# Side-chain swaps in a minibinder against phosphoheptose isomerase

Target, a bacterial phosphoheptose isomerase: MDHLDGSAQAYFKRLEVVLASLDYQSFDNAVALVAQAQEDGKQIITLGNGGSSLTALHFITDWNKSIYLSTKRPFRGRTLVDNVGLTFAYANDVSFQDVFVEQLKNILNEGDLVIAISGSGNSENVLRAVRYANDHGAVTLGLCGYGGGTLMQIAQHVVWVNVNDMQLSEDIHSMFGHVVMQTLCFATTQEWSGRAQRRSAAGELNPNRTSAETGWPS

Starting binder, a helical miniprotein of 67 residues: GPMTPPQRAGKKLGNAIIKDFAQEVLDGASDADVAARIRELLDEYADDPNMASAPETLRRILAVLES

Structure prediction before any mutation:
Amino acid sequence: MDHLDGSAQAYFKRLEVVLASLDYQSFDNAVALVAQAQEDGKQIITLGNGGSSLTALHFITDWNKSIYLSTKRPFRGRTLVDNVGLTFAYANDVSFQDVFVEQLKNILNEGDLVIAISGSGNSENVLRAVRYANDHGAVTLGLCGYGGGTLMQIAQHVVWVNVNDMQLSEDIHSMFGHVVMQTLCFATTQEWSGRAQRRSAAGELNPNRTSAETGWPS
Amino acid sequence: GPMTPPQRAGKKLGNAIIKDFAQEVLDGASDADVAARIRELLDEYADDPNMASAPETLRRILAVLES
Repeated sequence: MDHLDGSAQAYFKRLEVVLASLDYQSFDNAVALVAQAQEDGKQIITLGNGGSSLTALHFITDWNKSIYLSTKRPFRGRTLVDNVGLTFAYANDVSFQDVFVEQLKNILNEGDLVIAISGSGNSENVLRAVRYANDHGAVTLGLCGYGGGTLMQIAQHVVWVNVNDMQLSEDIHSMFGHVVMQTLCFATTQEWSGRAQRRSAAGELNPNRTSAETGWPS
Repeated sequence: GPMTPPQRAGKKLGNAIIKDFAQEVLDGASDADVAARIRELLDEYADDPNMASAPETLRRILAVLES
């Protein structure tokens, strides 16, 4: 169709179709990667371009605070998009294609989780970072859309929004960040079976515990 | 475990089918027409173990189109 209905209701109806089309097992697998990186004391490192750079930043903002406060364990989140001076330095002195990989060379450790966000899956600076991470013992997760691009081929794990729509892809990528946060915070405060044993070992606690320990941090 | 060759081929086909229907709706195709075609494909693929979760996904799309 050459002309889309511009109404908000029409946009959200298209989003409903996208939500129905998702591979929800891949989302659950990706959430487990974040949980495992935290359990193992590894960094969780995000990157992306344009709107996806803001998504990458938003993930770390939410996760570092809320997952840490809820689980009472360190969440070692880091994003490669929060130092514009460094981005410009690498773009000017090396190349724009190297702005993420050069940062990884300075901080990446074996077993760290690298989350790369690219709707097209073909941005060269994203691809160089993911290749480097793969070559240096990291776990790699790609968030992509459209046909998945090269990112889907080289990332060890993917969350793929399998439609040709950048904004709907970006919406789903943003929702993934909230899925991670609620799932990991919810497991601490709810009956997630794998985590219930920690609460059971301390479950004979003082009945005067505050409700803040059972609430959603935000 | 790793998927077998028929399972990989079925997943690739299922992903392509899901994309085609989702994209047609996003591009303004009639909900009723797309729903009818989904129903026809579900008759073919619903019990094929190599299609993985594609029939379930097609049913979710169908439910949206018919709501």

The site on the target has two parts. One is a largely helical stretch from Lys13 to Tyr24, which presents the small side chains of Val17, Val18, Ala20 and Ser21 among charged neighbors. The other comprises the strand residue Trp160, the loop from Asn162 to Asp165, and nearby Leu168. Helix 1 of the binder spans both parts, while helix 3 lies against the helical stretch.

All structures and changes in binding described here are predicted, and none is measured. Each step makes one or two swaps in the best design so far, called the reference, and is judged against it.

## 1. I61F

If the binder is given I61F, it will likely bind the target far worse. In the reference, Ile61 on binder helix 3 rests against target Ala20 and Ser21. With phenylalanine there, the binder has no reliable placement on the target.

Such small target side chains let a partner helix approach closely, which may leave little room for a rigid aromatic ring, even though it is as nonpolar as isoleucine. The starting design remains the reference.

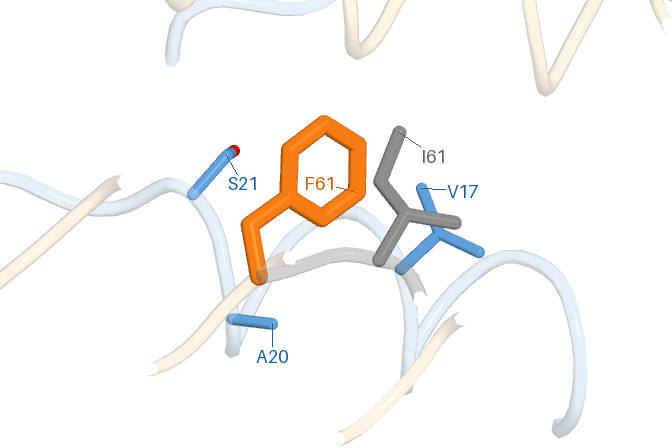
The I61F swap beside target Val17, Ala20 and Ser21, with the old side chain in gray, the new one in orange and the target residues in blue. The close-ups each come from a single predicted structure, whose polar contacts are dashed; the description keeps to bonds found in a majority of the models.

## 2. P55R

The interaction made by the P55R variant is predicted to gain strength over the reference. Position 55 lies in binder helix 3, and neither proline nor arginine keeps a lasting contact with the target, so the contacts do not explain the gain.

An effect within the binder is plausible. Proline restricts the backbone and lacks an amide hydrogen, whereas arginine suits both helices and exposed surfaces. P55R is carried forward.

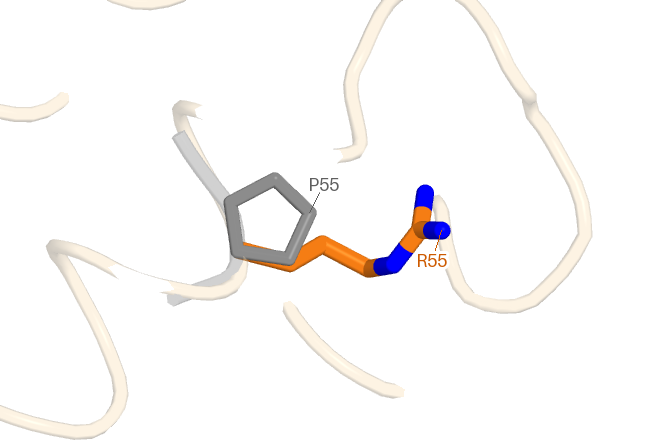
The P55R swap, with the old binder laid onto the new pose and no target residue near enough to be drawn.

## 3. N15D

Binding-wise, the N15D variant is predicted to be essentially unchanged. Asn15 on binder helix 1 lies against target Trp160 and forms a backbone hydrogen bond to target Asn162. Aspartate preserves both interactions.

The side chains are nearly identical in shape, and a backbone bond does not need the side-chain amide, which probably accounts for the tolerance. The added negative charge brings no evident benefit, and the reference keeps Asn15 at this step.

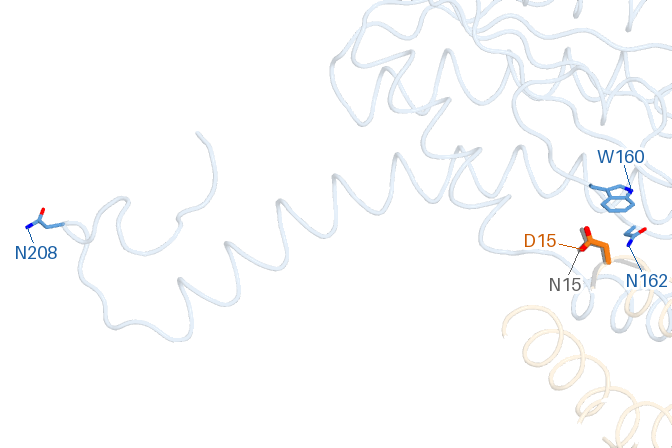
The N15D swap with target Trp160, Asn162 and Asn208.

## 4. R60P

The R60P form of the binder is expected to grip the target much less tightly. Arg60 on binder helix 3 donates hydrogen bonds to the backbone of target Ala20 and Leu22, and it lies along target Ala20 and Tyr24. The proline variant yields no dependable model of the complex.

Proline can neither reach that backbone nor donate a hydrogen bond, and it may also bend helix 3. This swap alone cannot separate lost contacts from a disturbed helix. Arg60 is retained.

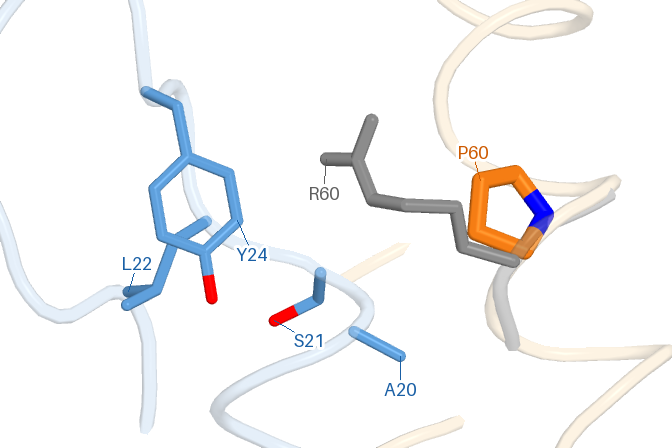
The R60P swap with target Ala20, Ser21, Leu22 and Tyr24.

## 5. P6E+K19Q

Given P6E+K19Q, the binder will likely bind the target worse. Both swaps fall in binder helix 1, where position 6 has no persistent target contact before or after. Binder Lys19 leans on target Asn162 and hydrogen-bonds to target Asn164 and the backbone of target Tyr146. Gln19 stays against Asn162 and forms a hydrogen bond to it, but gives up the other links.

The shorter, neutral side chain may gain too little to repay what it loses. An effect of P6E on the start of the helix cannot be excluded, however, and neither swap is kept.

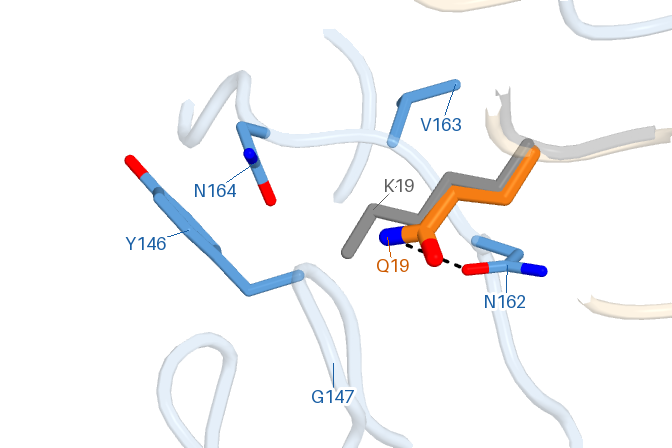
The K19Q swap with target Tyr146, Gly147, Asn162, Val163 and Asn164.

## 6. I18W

The modelled interaction of the I18W variant loses a great deal of strength against the reference. Ile18 on binder helix 1 sits against target Ser21, and with tryptophan in its place the bound arrangement becomes uncertain.

Target Ser21 also touches binder Thr57 and Ile61, so helices 1 and 3 converge at this point. A large indole ring probably cannot fit into the junction without pushing the partners apart. The reference keeps Ile18.

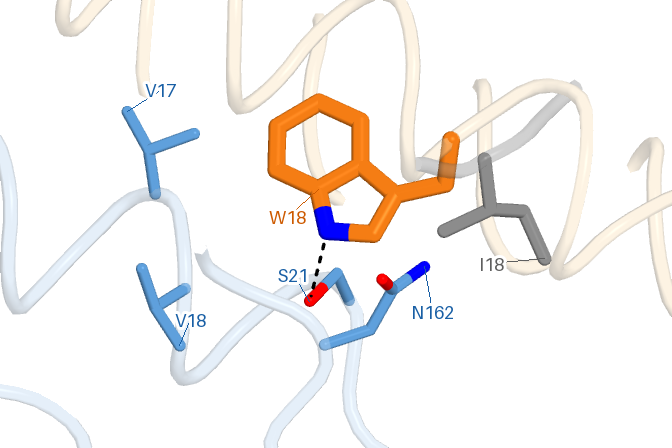
The I18W swap with target Val17, Val18, Ser21 and Asn162.

## 7. S53D

In terms of predicted binding, the S53D variant is about the same as the reference. Position 53, early in binder helix 3, has no sustained contact with the target as either serine or aspartate.

A small polar residue away from the interface can often take on a charge at little cost, which is consistent with this result. The swap is not carried forward.

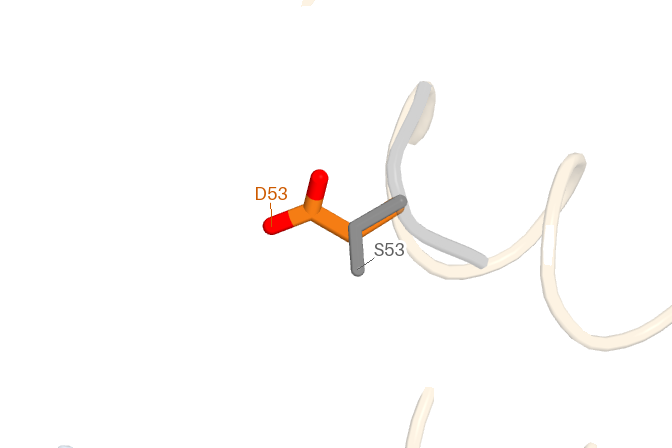
The S53D swap, with no target residue close enough to be drawn.

## 8. R60L

The R60L form of the binder is predicted to hold the target far less tightly. Leucine cannot reproduce the hydrogen bonds from binder Arg60 to the backbone of target Ala20 and Leu22, and no well-defined complex emerges.

Unlike proline, leucine is a good helix former, and it could in principle offer a nonpolar surface to target Tyr24. The large loss with both replacements therefore suggests that the reach and hydrogen-bonding tip of arginine are what matter. Arg60 stays.

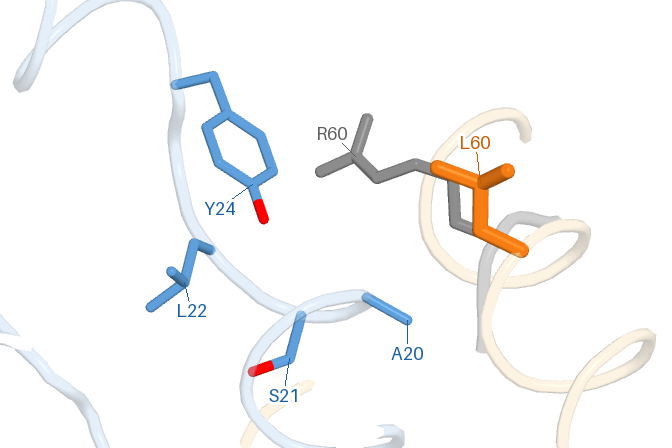
The R60L swap with target Ala20, Ser21, Leu22 and Tyr24.

## 9. G1A+N15M

If the binder receives G1A+N15M, it will likely bind the target worse. Position 1, at the binder's amino terminus, makes no stable target contact in either form. On helix 1, Met15 keeps the contact with target Trp160 and the backbone hydrogen bond to target Asn162.

The contacts thus leave the loss unexplained. A long, flexible methionine may suit this spot less well than a compact polar residue, but its effect is not separated from that of G1A. Both swaps are dropped.

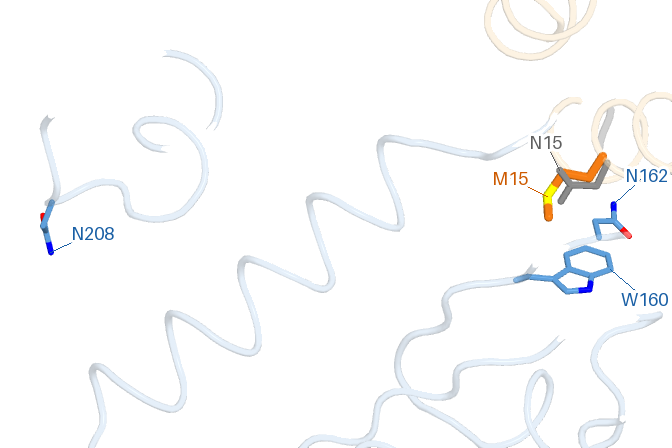
The N15M swap with target Trp160, Asn162 and Asn208.

## 10. D31Y+I61R

The interaction made by the D31Y+I61R variant is computed to be far weaker than that of the reference. Beforehand, Asp31 on binder helix 2 forms a salt bridge with target Lys13, and binder Ile61 covers target Ala20 and Ser21. Afterward, the binder cannot be placed with any certainty.

Tyrosine removes the charge needed for the salt bridge, while arginine brings a long, charged side chain into a close-fitting patch. Either could be responsible, although step 1 shows that position 61 is sensitive on its own. The reference is unchanged.

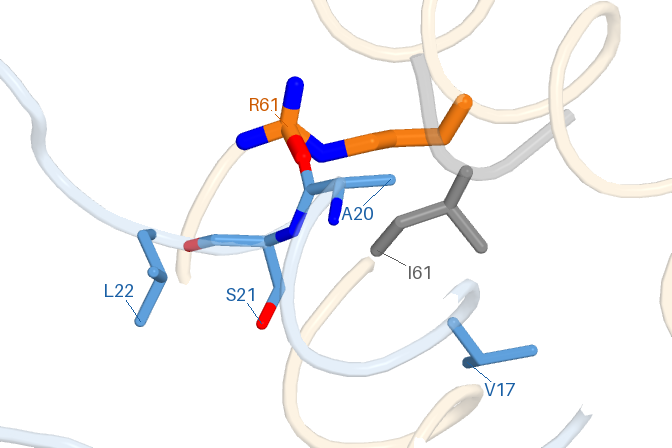
The I61R swap with target Val17, Ala20, Ser21 and Leu22.

## 11. K19H

Binding-wise, the K19H variant is predicted to be improved. On binder helix 1, histidine gives up the hydrogen bonds that lysine makes to target Asn164 and the Tyr146 backbone. It bonds instead to both the backbone and side chain of target Asn162, and it rests against target Val163 as well as Asn162.

Gln19 in step 5 also bonds to Asn162, but lacks the backbone bond and the Val163 contact. The flat imidazole ring may fit this loop better because it combines hydrogen bonding with a compact packing surface. K19H joins P55R in the reference.

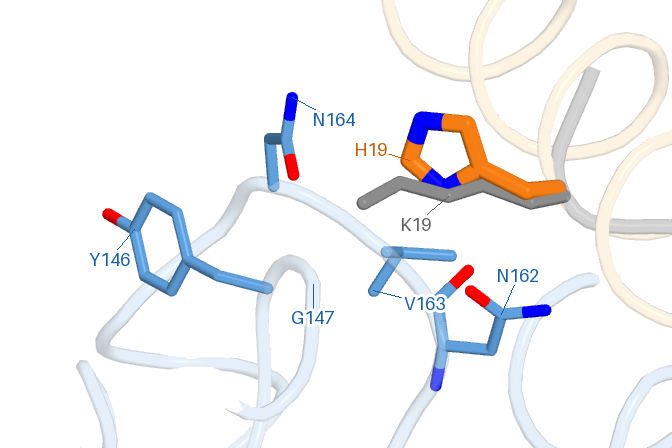
The K19H swap with target Tyr146, Gly147, Asn162, Val163 and Asn164.

## 12. T57L

The T57L form of the binder is expected to grip the target much less tightly. Thr57 on binder helix 3 fits against target Ser21, whereas Leu57 only grazes target Ala20, Ser21 and Leu22. Farther along the helix, binder Val64 picks up a contact with target Val17.

This pattern suggests that the larger side chain shifts the seating of helix 3, and that the new contact does not compensate. Loss of the threonine hydroxyl may also matter beside a polar serine. Thr57 is retained.

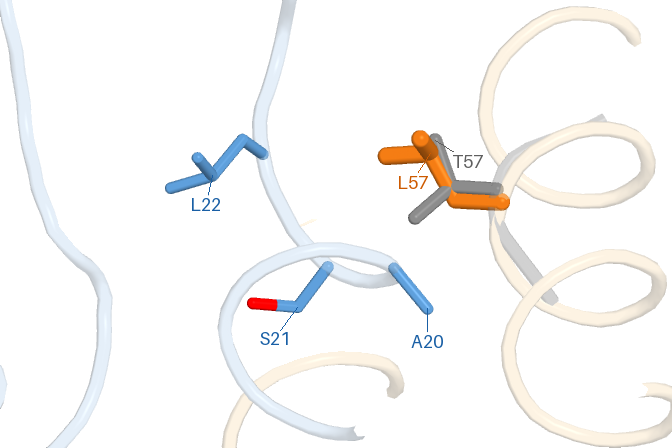
The T57L swap with target Ala20, Ser21 and Leu22.

## 13. V64Y

With V64Y, the binder will likely bind the target far worse. Val64, near the end of binder helix 3, touches target Glu16. The tyrosine variant has no trustworthy bound structure from which to read new contacts.

Valine can nestle against the nonpolar stem of a glutamate, while tyrosine needs considerably more space. As with the aromatic swaps at binder positions 18 and 61, crowding is a reasonable inference. The swap is discarded.

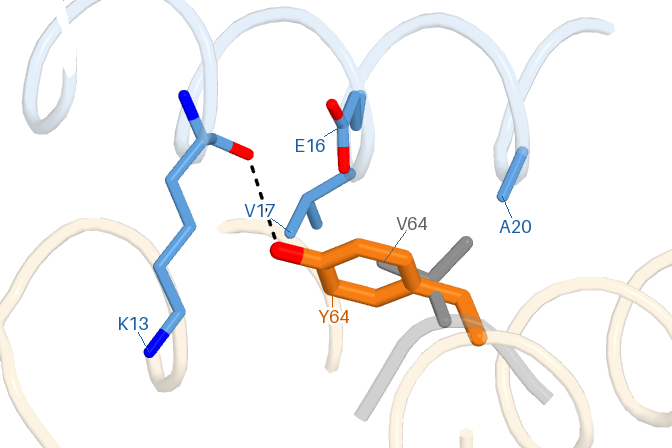
The V64Y swap with target Lys13, Glu16, Val17 and Ala20.

## 14. K11R+I61A

The predicted interaction of the K11R+I61A variant loses much of its strength against the reference. Lys11 on binder helix 1 forms a salt bridge with target Asp23 and touches target Pro207, while binder Ile61 meets target Ala20 and Ser21. The variant settles into no clear position on the target.

Arginine preserves the positive charge, whereas alanine removes most of the packing surface at position 61. I61A is therefore the likelier cause on chemical grounds, though neither swap is tested alone. Neither is kept.

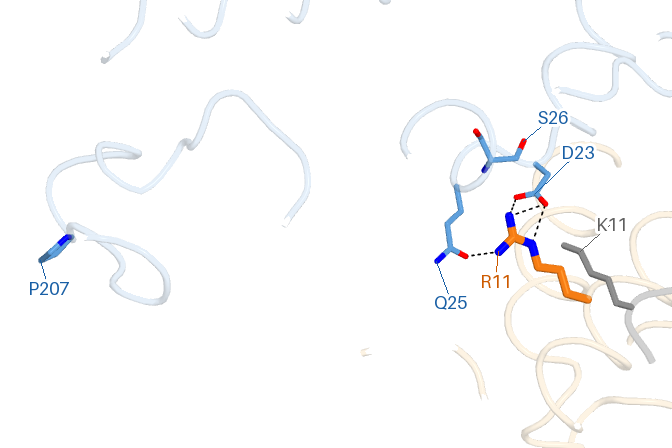
The K11R swap with target Asp23, Gln25, Ser26 and Pro207.

## 15. N15D+L41V

In terms of computed binding, the N15D+L41V variant is improved. Binder Asp15 keeps the same contact with target Trp160 and backbone hydrogen bond to target Asn162 as asparagine. Position 41, on binder helix 2, has no consistent target contact as leucine or valine.

The contacts do not account for the gain. N15D alone is neutral in step 3, so L41V may help by adjusting the binder's own packing. However, the reference now has His19 in place of Lys19, one helical turn from position 15, which could change the effect of aspartate. The gain belongs to the pair, and both swaps are carried forward.

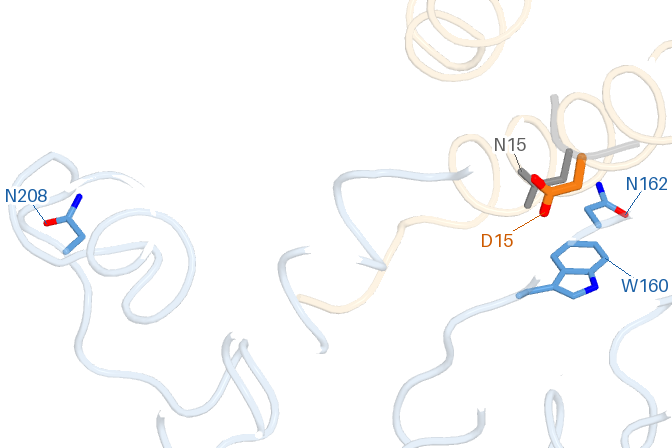
The N15D swap of this pair with target Trp160, Asn162 and Asn208.

## The final design

The best design overall carries N15D+K19H+L41V+P55R. It is predicted to bind far better than the starting design, and its interface is modelled with confidence.

Final binder: GPMTPPQRAGKKLGDAIIHDFAQEVLDGASDADVAARIREVLDEYADDPNMASARETLRRILAVLES

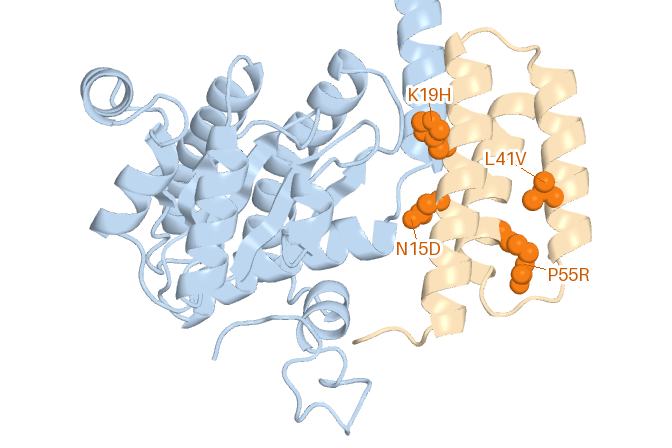
The whole final complex, with the target in pale blue, the binder in pale orange and the side chains that differ from the start as orange spheres.

## What this target wants from a binder

Along the target's helical stretch, the predictions favor compact, branched side chains: binder Ile18, Thr57 and Ile61 around target Ser21, and binder Val64 against target Glu16. They also favor arginine at binder position 60, where it reaches the backbone of target Ala20 and Leu22. Binder Val25 and Leu26 cover the nonpolar patch around target Val17, although no step tests them.

At the target's strand and loop, the predictions favor histidine at binder position 19 and a short polar residue, aspartate or asparagine, at position 15. Binder Gln23, also untested, bonds to the backbone of target Asn164. Positions outside the interface are worth varying too, as the predicted gain from P55R shows.

The predictions argue against aromatic bulk at binder positions 18, 61 and 64, leucine at 57, and proline or leucine at 60. Arginine or alanine at 61, glutamine at 19 and methionine at 15 also appear unfavorable, though each is seen only alongside a second swap. Overall, they favor close-fitting side chains of modest size against the target helix, supported by hydrogen bonds to exposed target backbone.